Interviewer: A lysine on a helix marks this site on a PfkB family carbohydrate kinase from Legionella. The target sequence is: MTKIICLGGITVDRKLTPTHQLQLGTSNPVAALSTFGGVAHNVAKNLALLTNNIQLCSVVGDDPEGIDIQKHLKSLGIAIKNILTIPQQKTAHYDVLLDHEGELYIALADMEILSIYLFRNLLNPGKNGLMGILYFWIPIYQSLLLSMP

The starting binder, an antibody Fv, is: VH: EVQLQESGPSLVKPSQTLSLTCSVTGDSVTNGEWSWIRKFPGNKLEYMGYIDQDGDTYYHPSLKSRISITRDTSKNQHYLQLSSVTTEDTATYYCANLHKGYWGEGTLVTVSA VL: DIVLTQSPATLSVTPGDSVSLSCRASQSVSESLHWYQQKSHESPRLLIKYANVLASGIPSRFSGSGSGTDFTLSINSVETEDFGMYFCQQLYSDARTFGGGTKLEIK

How do the two meet?

Designer: That lysine, Lys74, forms a salt bridge with H:Glu33 and a hydrogen bond with H:Tyr50, while both antibody chains touch neighbouring Ser75. H: and L: mark the heavy and light chains, unprefixed residues are the target's, and numbering is sequential along each chain. All structures and binding outcomes here are computational estimates, not measurements.

Interviewer: Does the H:Tyr50→Lys + L:Tyr92→Thr variant weaken or strengthen the association?

Designer: It is predicted to weaken it, so the parent sequence, meaning the best design so far, stays. H:Tyr50 hydrogen-bonds to Lys74, and L:Tyr92 bonds to Asp68 and rests against Lys71. The variant cannot be placed reliably. A lysine facing Lys74 may be repelled, and threonine may be too short, but neither effect is isolated.

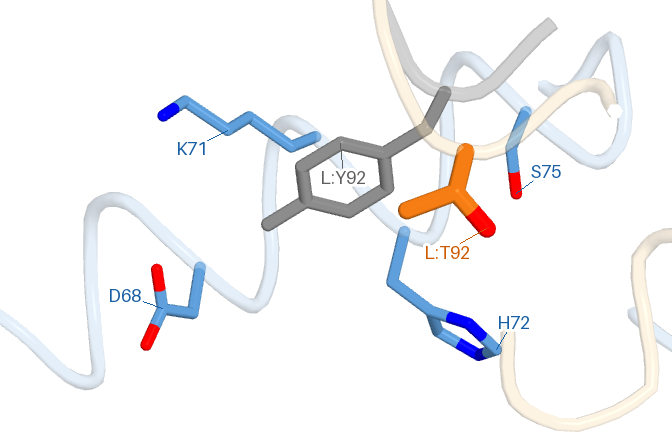
L:Tyr92→Thr is shown with the old side chain gray, the new one orange, and target residues Asp68, Lys71, His72 and Ser75 blue. Only one of the repeated predictions is pictured each time, with dashes for its possible hydrogen bonds; a bond that most other predictions lack is treated as absent in the text.

Interviewer: After H:Asn31→Ser, does binding go down?

Designer: No, predicted binding goes up, and the edit is kept. Asparagine leans on Met1, whereas serine lies against Asn53 and makes a backbone-to-backbone hydrogen bond with it. Elsewhere, H:Asp52 gains a salt bridge to Lys74, H:Tyr50 packs against that lysine, and H:Gln53 bonds to the Gly77 backbone. The smaller side chain may let the loop settle closer.

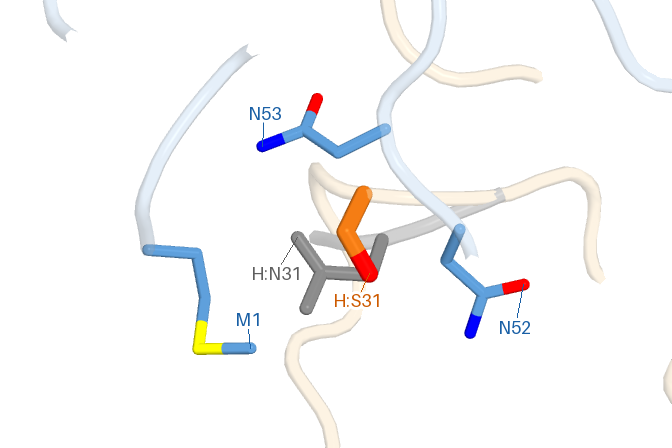
H:Asn31→Ser is shown with Met1, Asn52 and Asn53.

Interviewer: Does H:Tyr50→Phe undermine what the parent sequence already does well?

Designer: Yes, it undermines predicted binding, so tyrosine stays. Tyrosine touches Lys74, while phenylalanine holds no lasting contact. Lys74 loses its salt bridges to H:Glu33 and H:Asp52 and gains one to L:Asp94, and the H:Gln53 bond disappears. Since only a hydroxyl is removed, that group probably helps organize the polar network around the lysine.

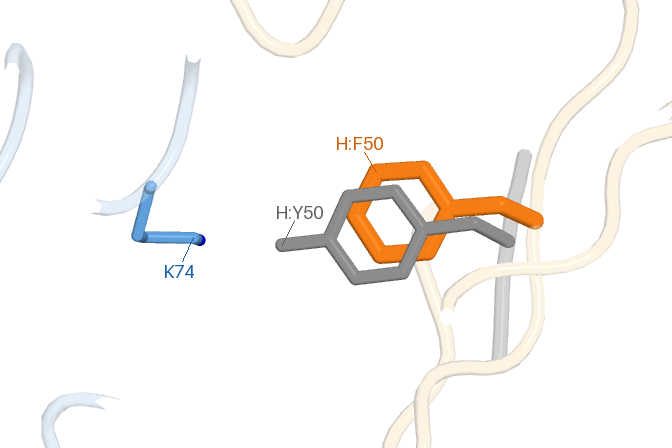
H:Tyr50→Phe is shown beside Lys74.

Interviewer: Is H:Glu33→Tyr harmful or helpful?

Designer: Neither, apparently: the prediction is about level, and the parent sequence stands. Glutamate's salt bridge to Lys74 gives way to a ring that covers Gly77 and hydrogen-bonds to the Ile78 backbone. Lys74 also trades H:Tyr50 and H:Asp52 for L:Asp94 and L:Arg96, and H:Ser31 loses its backbone bond. The gains and losses seem to cancel.

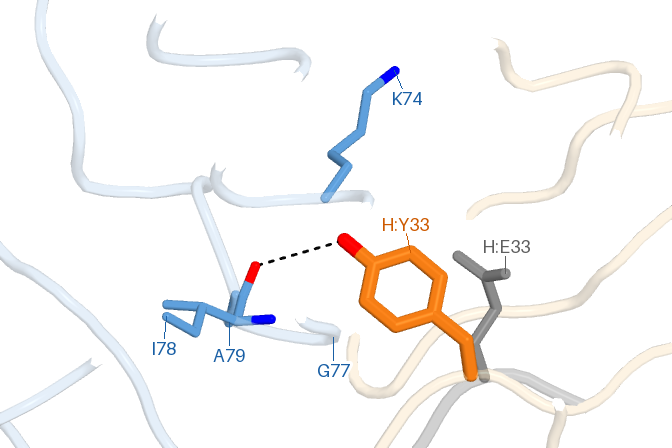
H:Glu33→Tyr is shown with Lys74, Gly77, Ile78 and Ala79.

Interviewer: Would you label H:Tyr50→Asp + L:Ser32→Thr a gain, a loss or neutral?

Designer: A large predicted loss, and both edits are dropped. In the parent sequence, H:Tyr50 touches Lys74 and L:Ser32 hydrogen-bonds to Ser75. No dependable arrangement emerges for the variant, so contacts cannot assign the blame. Aspartate complements lysine's charge but lacks tyrosine's reach, and threonine's extra methyl might crowd Ser75.

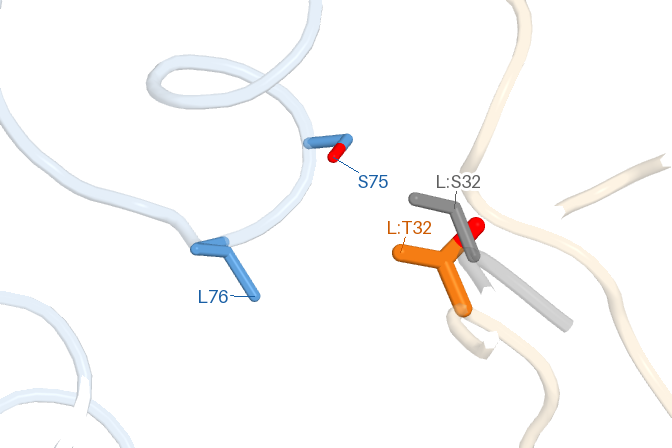
L:Ser32→Thr is shown with Ser75 and Leu76.

Interviewer: Should H:Glu33→Tyr + H:Lys100→Gln be considered a downgrade from the parent sequence?

Designer: No, a predicted upgrade, and both edits carry forward. H:Tyr33 again covers Gly77 as L:Asp94 takes over the salt bridge to Lys74. Glutamine retains lysine's hydrogen bonds to the Ala48 and Thr51 backbones but comes away from Asn52, which now bonds to H:Asn97. Since H:Glu33→Tyr alone is level, glutamine appears to make the difference, at least alongside that tyrosine. Perhaps it satisfies those backbone groups without the cost of burying a charge.

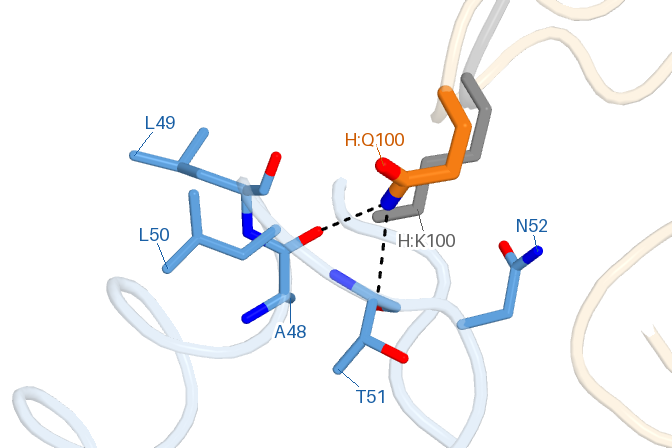
H:Lys100→Gln is shown with the target stretch from Ala48 to Asn52.

Interviewer: Does H:His99→Pro + L:Val53→Ile weaken or strengthen the association?

Designer: It strengthens the modelled association, and both join the parent sequence. Proline gives up histidine's hydrogen bonds to the backbone of Lys74, Ser75 and Gly77, yet still sits against Leu76 and Gly77. Isoleucine reaches Leu49, where valine has no stable contact. A stiffer loop, added hydrophobic contact or both could be responsible.

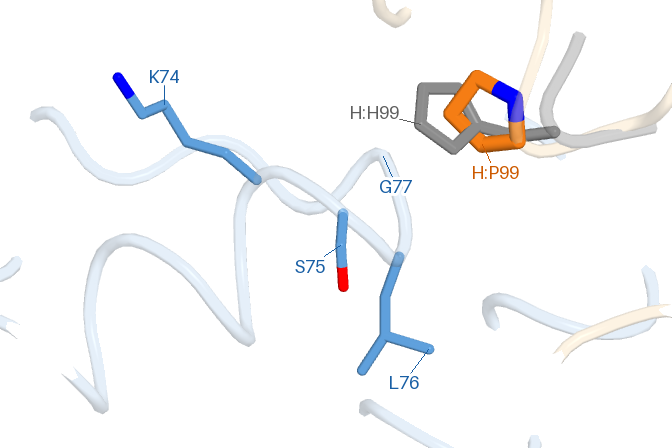
H:His99→Pro is shown with Lys74, Ser75, Leu76 and Gly77.

Interviewer: With H:Thr57→Ile + L:Tyr92→Trp, does binding fall?

Designer: No, it is predicted to rise, and both are retained. Tryptophan exchanges tyrosine's hydrogen bond to Asp68 for broad packing across Phe36, Asp68, Lys71 and His72. Neither residue at H:57 holds a contact with the target. The larger ring is thus the likelier cause, though no variant separates the two edits.

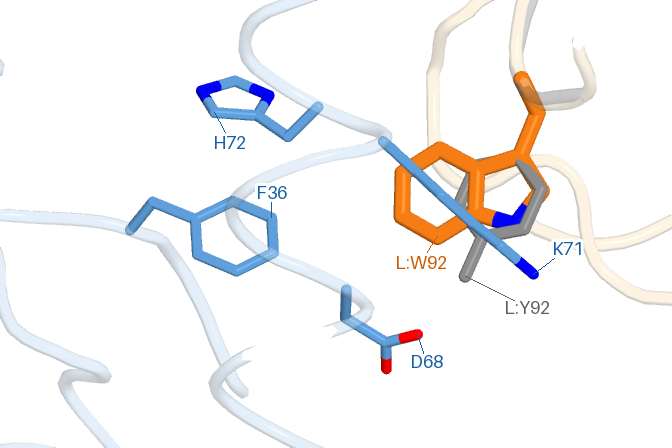
L:Tyr92→Trp is shown with Phe36, Asp68, Lys71 and His72.

Interviewer: Does H:Asp27→Phe + L:Trp92→Phe undermine the parent sequence?

Designer: Yes, severely in the prediction, so neither is kept. The smaller ring at L:92 still meets Asp68, Lys71 and His72 but misses Phe36. At H:27, phenylalanine rests on Asn52 without aspartate's hydrogen bond to it or its contact with Met1. H:Ser31 also loses its backbone bond to Asn53. Either edit could be costly.

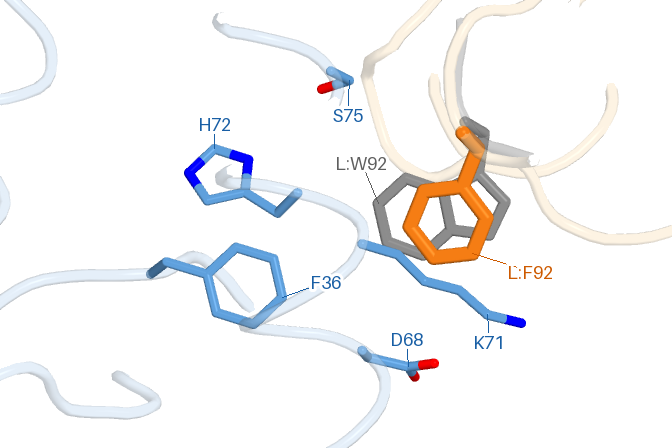
L:Trp92→Phe is shown with Phe36, Asp68, Lys71, His72 and Ser75.

Interviewer: Is H:Pro99→Tyr + L:Asp94→Glu harmful or helpful?

Designer: Very harmful to computed binding, and the pair is discarded. Locally, little seems amiss: tyrosine keeps proline's contacts with Leu76 and Gly77, adds Ser75 and bonds to the Lys74 backbone, while glutamate preserves the salt bridge. However, H:Tyr33 loses its packing on Lys74 and H:Tyr50 its hydrogen bond there. The larger side chains may disturb their neighbours.

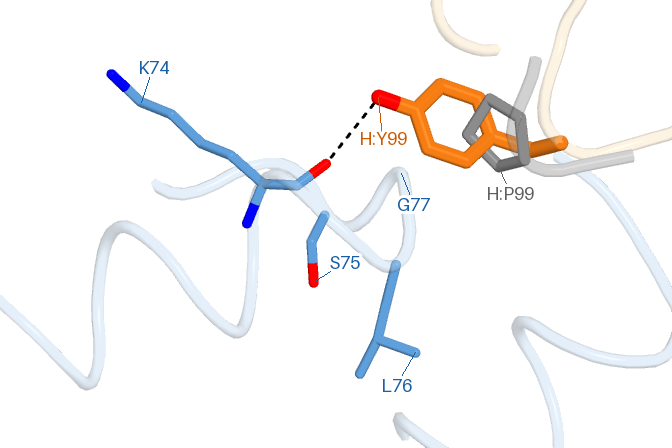
H:Pro99→Tyr is shown with Lys74, Ser75, Leu76 and Gly77.

Interviewer: Is H:Tyr33→Asn + H:Pro99→Val a gain, a loss or neutral?

Designer: A large predicted loss, leaving the parent sequence unchanged. Valine touches Leu76 and Gly77 as proline does, but asparagine replaces none of tyrosine's packing against Lys74 and Gly77. H:Gln100 also lets go of Thr51, and H:Asn97 loses its bond to Asn52. Both the missing ring and a looser loop are plausible causes.

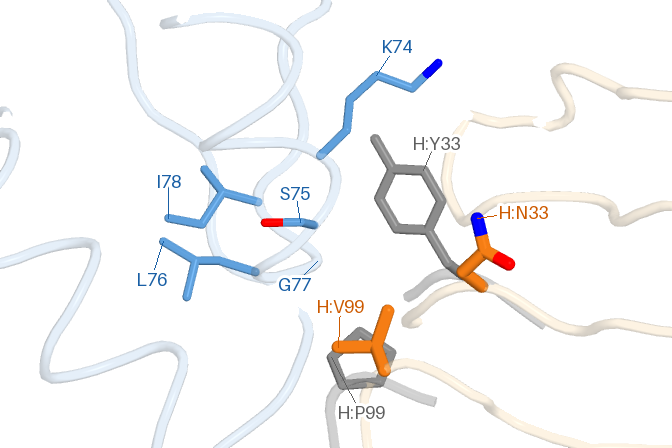
H:Pro99→Val + H:Tyr33→Asn is shown with the target stretch from Lys74 to Ile78.

Interviewer: Should we count L:Ile53→Val + L:Asp94→Pro as a downgrade?

Designer: Yes, a steep predicted downgrade, so neither carries forward. Valine only grazes Leu49, where isoleucine packs against it. Proline cannot form aspartate's salt bridge to Lys74, and H:Tyr50 loses its hydrogen bond to the same lysine. A hydrophobic contact and a charge pair suffer together, so their shares are unknown.

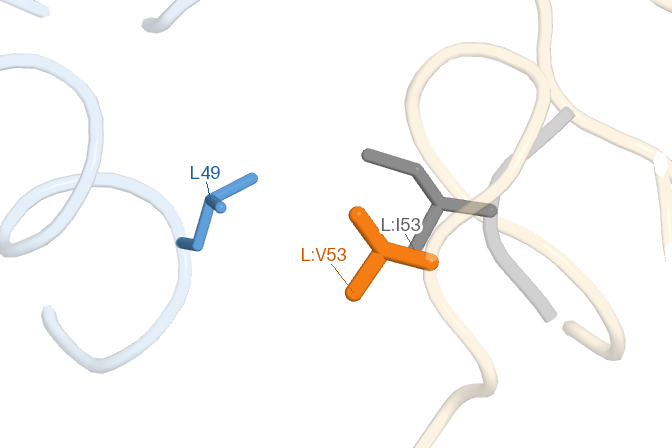
L:Ile53→Val is shown beside Leu49.

Interviewer: Does L:Ser32→Gln weaken or strengthen the association?

Designer: It is expected to weaken it, and serine stays. Serine hydrogen-bonds to Ser75. Glutamine does too, while also packing against it and bonding to His72, so the contacts don't explain the result. Fitting a long, flexible side chain here may cost more than the extra bond repays.

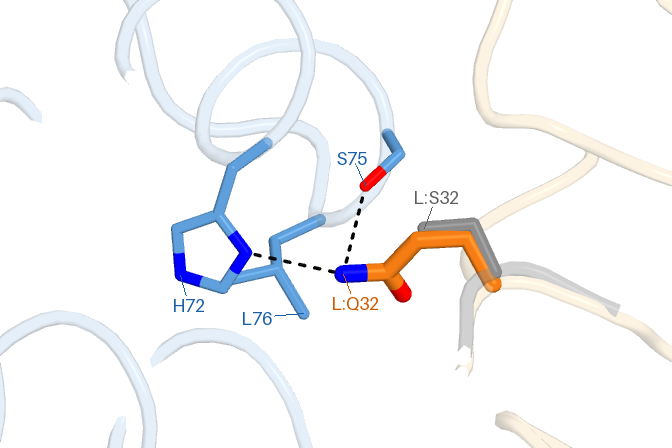
L:Ser32→Gln is shown with His72, Ser75 and Leu76.

Interviewer: After L:Lys49→Met, does binding go down?

Designer: Yes, predicted binding drops sharply, so lysine remains. This framework residue hydrogen-bonds to the backbone of the target's Leu49, which methionine's side chain cannot do. The binder shifts, placing methionine against Leu84 and Pro87, while H:Ser31 leaves Asn53 and H:Tyr33 leaves Lys74. That suggests the lysine helps set the orientation of the whole Fv.

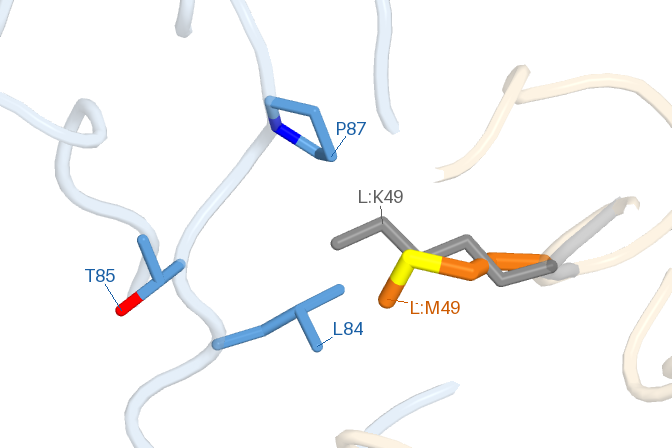
L:Lys49→Met is shown with Leu84, Thr85 and Pro87, with the old binder superimposed on the new pose.

Interviewer: Does H:Asp27→Ser + H:Tyr33→His undermine what the parent sequence does well?

Designer: Yes, it greatly undermines modelled binding, and both are set aside. Serine preserves the hydrogen bond to Asn52 but loses Met1. Histidine merely brushes Lys74, whereas tyrosine lies across Lys74 and Gly77. H:Gln100 also parts from Thr51. This fits a need for a large ring at H:33, although the other edit may contribute.

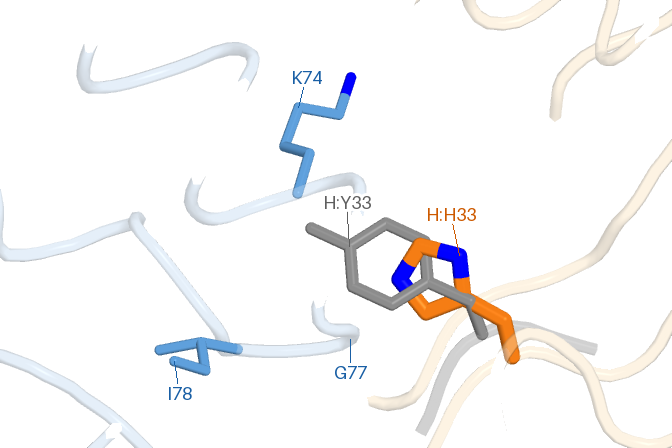
H:Tyr33→His is shown with Lys74, Gly77 and Ile78.

Interviewer: Is H:Tyr102→Leu harmful or helpful?

Designer: Neither, as far as the prediction shows, and the edit is not adopted. Tyrosine only skims Asn52, and leucine makes no persistent contact. H:Gln53 gains a bond to the Gly77 backbone, while L:Arg96 loses one to the Lys74 backbone and H:Gln100 leaves Asn52. The position seems peripheral enough to tolerate the swap.

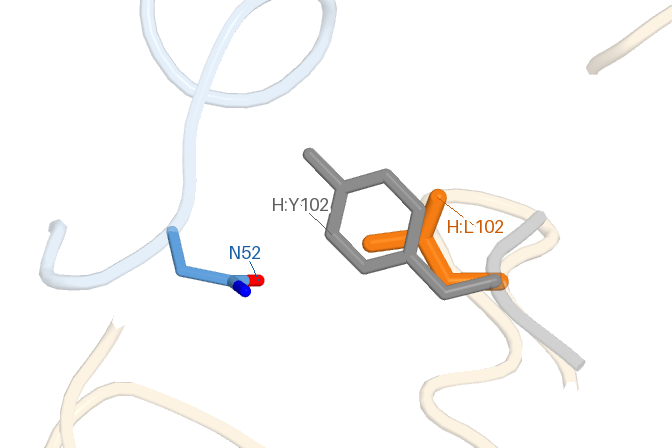
H:Tyr102→Leu is shown beside Asn52.

Interviewer: Which design comes out best overall?

Designer: The one carrying H:Asn31→Ser + H:Glu33→Tyr + H:Thr57→Ile + H:His99→Pro + H:Lys100→Gln + L:Val53→Ile + L:Tyr92→Trp. It is predicted to bind far better than the start, with a confidently modelled interface. Its sequence is: VH: EVQLQESGPSLVKPSQTLSLTCSVTGDSVTSGYWSWIRKFPGNKLEYMGYIDQDGDIYYHPSLKSRISITRDTSKNQHYLQLSSVTTEDTATYYCANLPQGYWGEGTLVTVSA VL: DIVLTQSPATLSVTPGDSVSLSCRASQSVSESLHWYQQKSHESPRLLIKYANILASGIPSRFSGSGSGTDFTLSINSVETEDFGMYFCQQLWSDARTFGGGTKLEIK

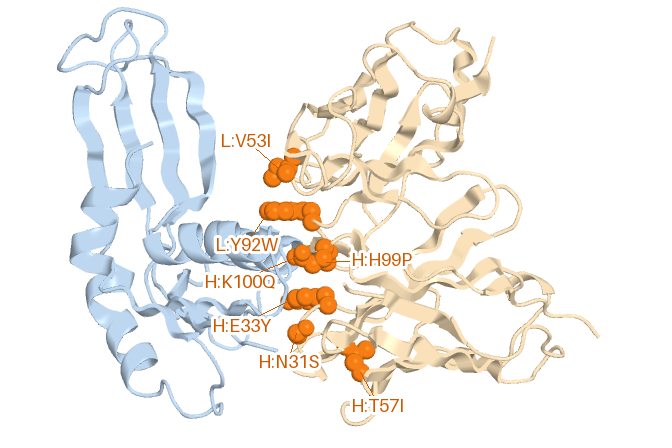
The whole final complex is shown with the target pale blue, the binder pale orange, and side chains that differ from the start as orange spheres.

Interviewer: What does this target want from a binder?

Designer: The predictions favor surrounding Lys74 with a hydroxyl from H:Tyr50, a ring from H:Tyr33 and a negative charge from L:Asp94. Next door, they favor small, polar L:Ser32 at Ser75, with L:Tyr50 and L:Leu91 packed alongside. Backbone groups from Ala48 to Thr51 suit hydrogen-bond donors, namely L:Lys49 and neutral H:Gln100. Polar H:Asp27 and H:Asn97 serve Asn52, and small H:Ser31 fits against Asn53.

On the evidence of paired edits, they also favor broad L:Trp92 reaching Phe36, hydrophobic L:Ile53 on Leu49, and compact, rigid H:Pro99 over Leu76 and Gly77. They argue against removing the hydroxyl at H:50, losing the donor at L:49 or lengthening L:32, and less directly against shrinking the rings at H:33 and L:92. Extra local contacts are not enough to improve predicted binding, so judge each edit also by what its neighbours lose.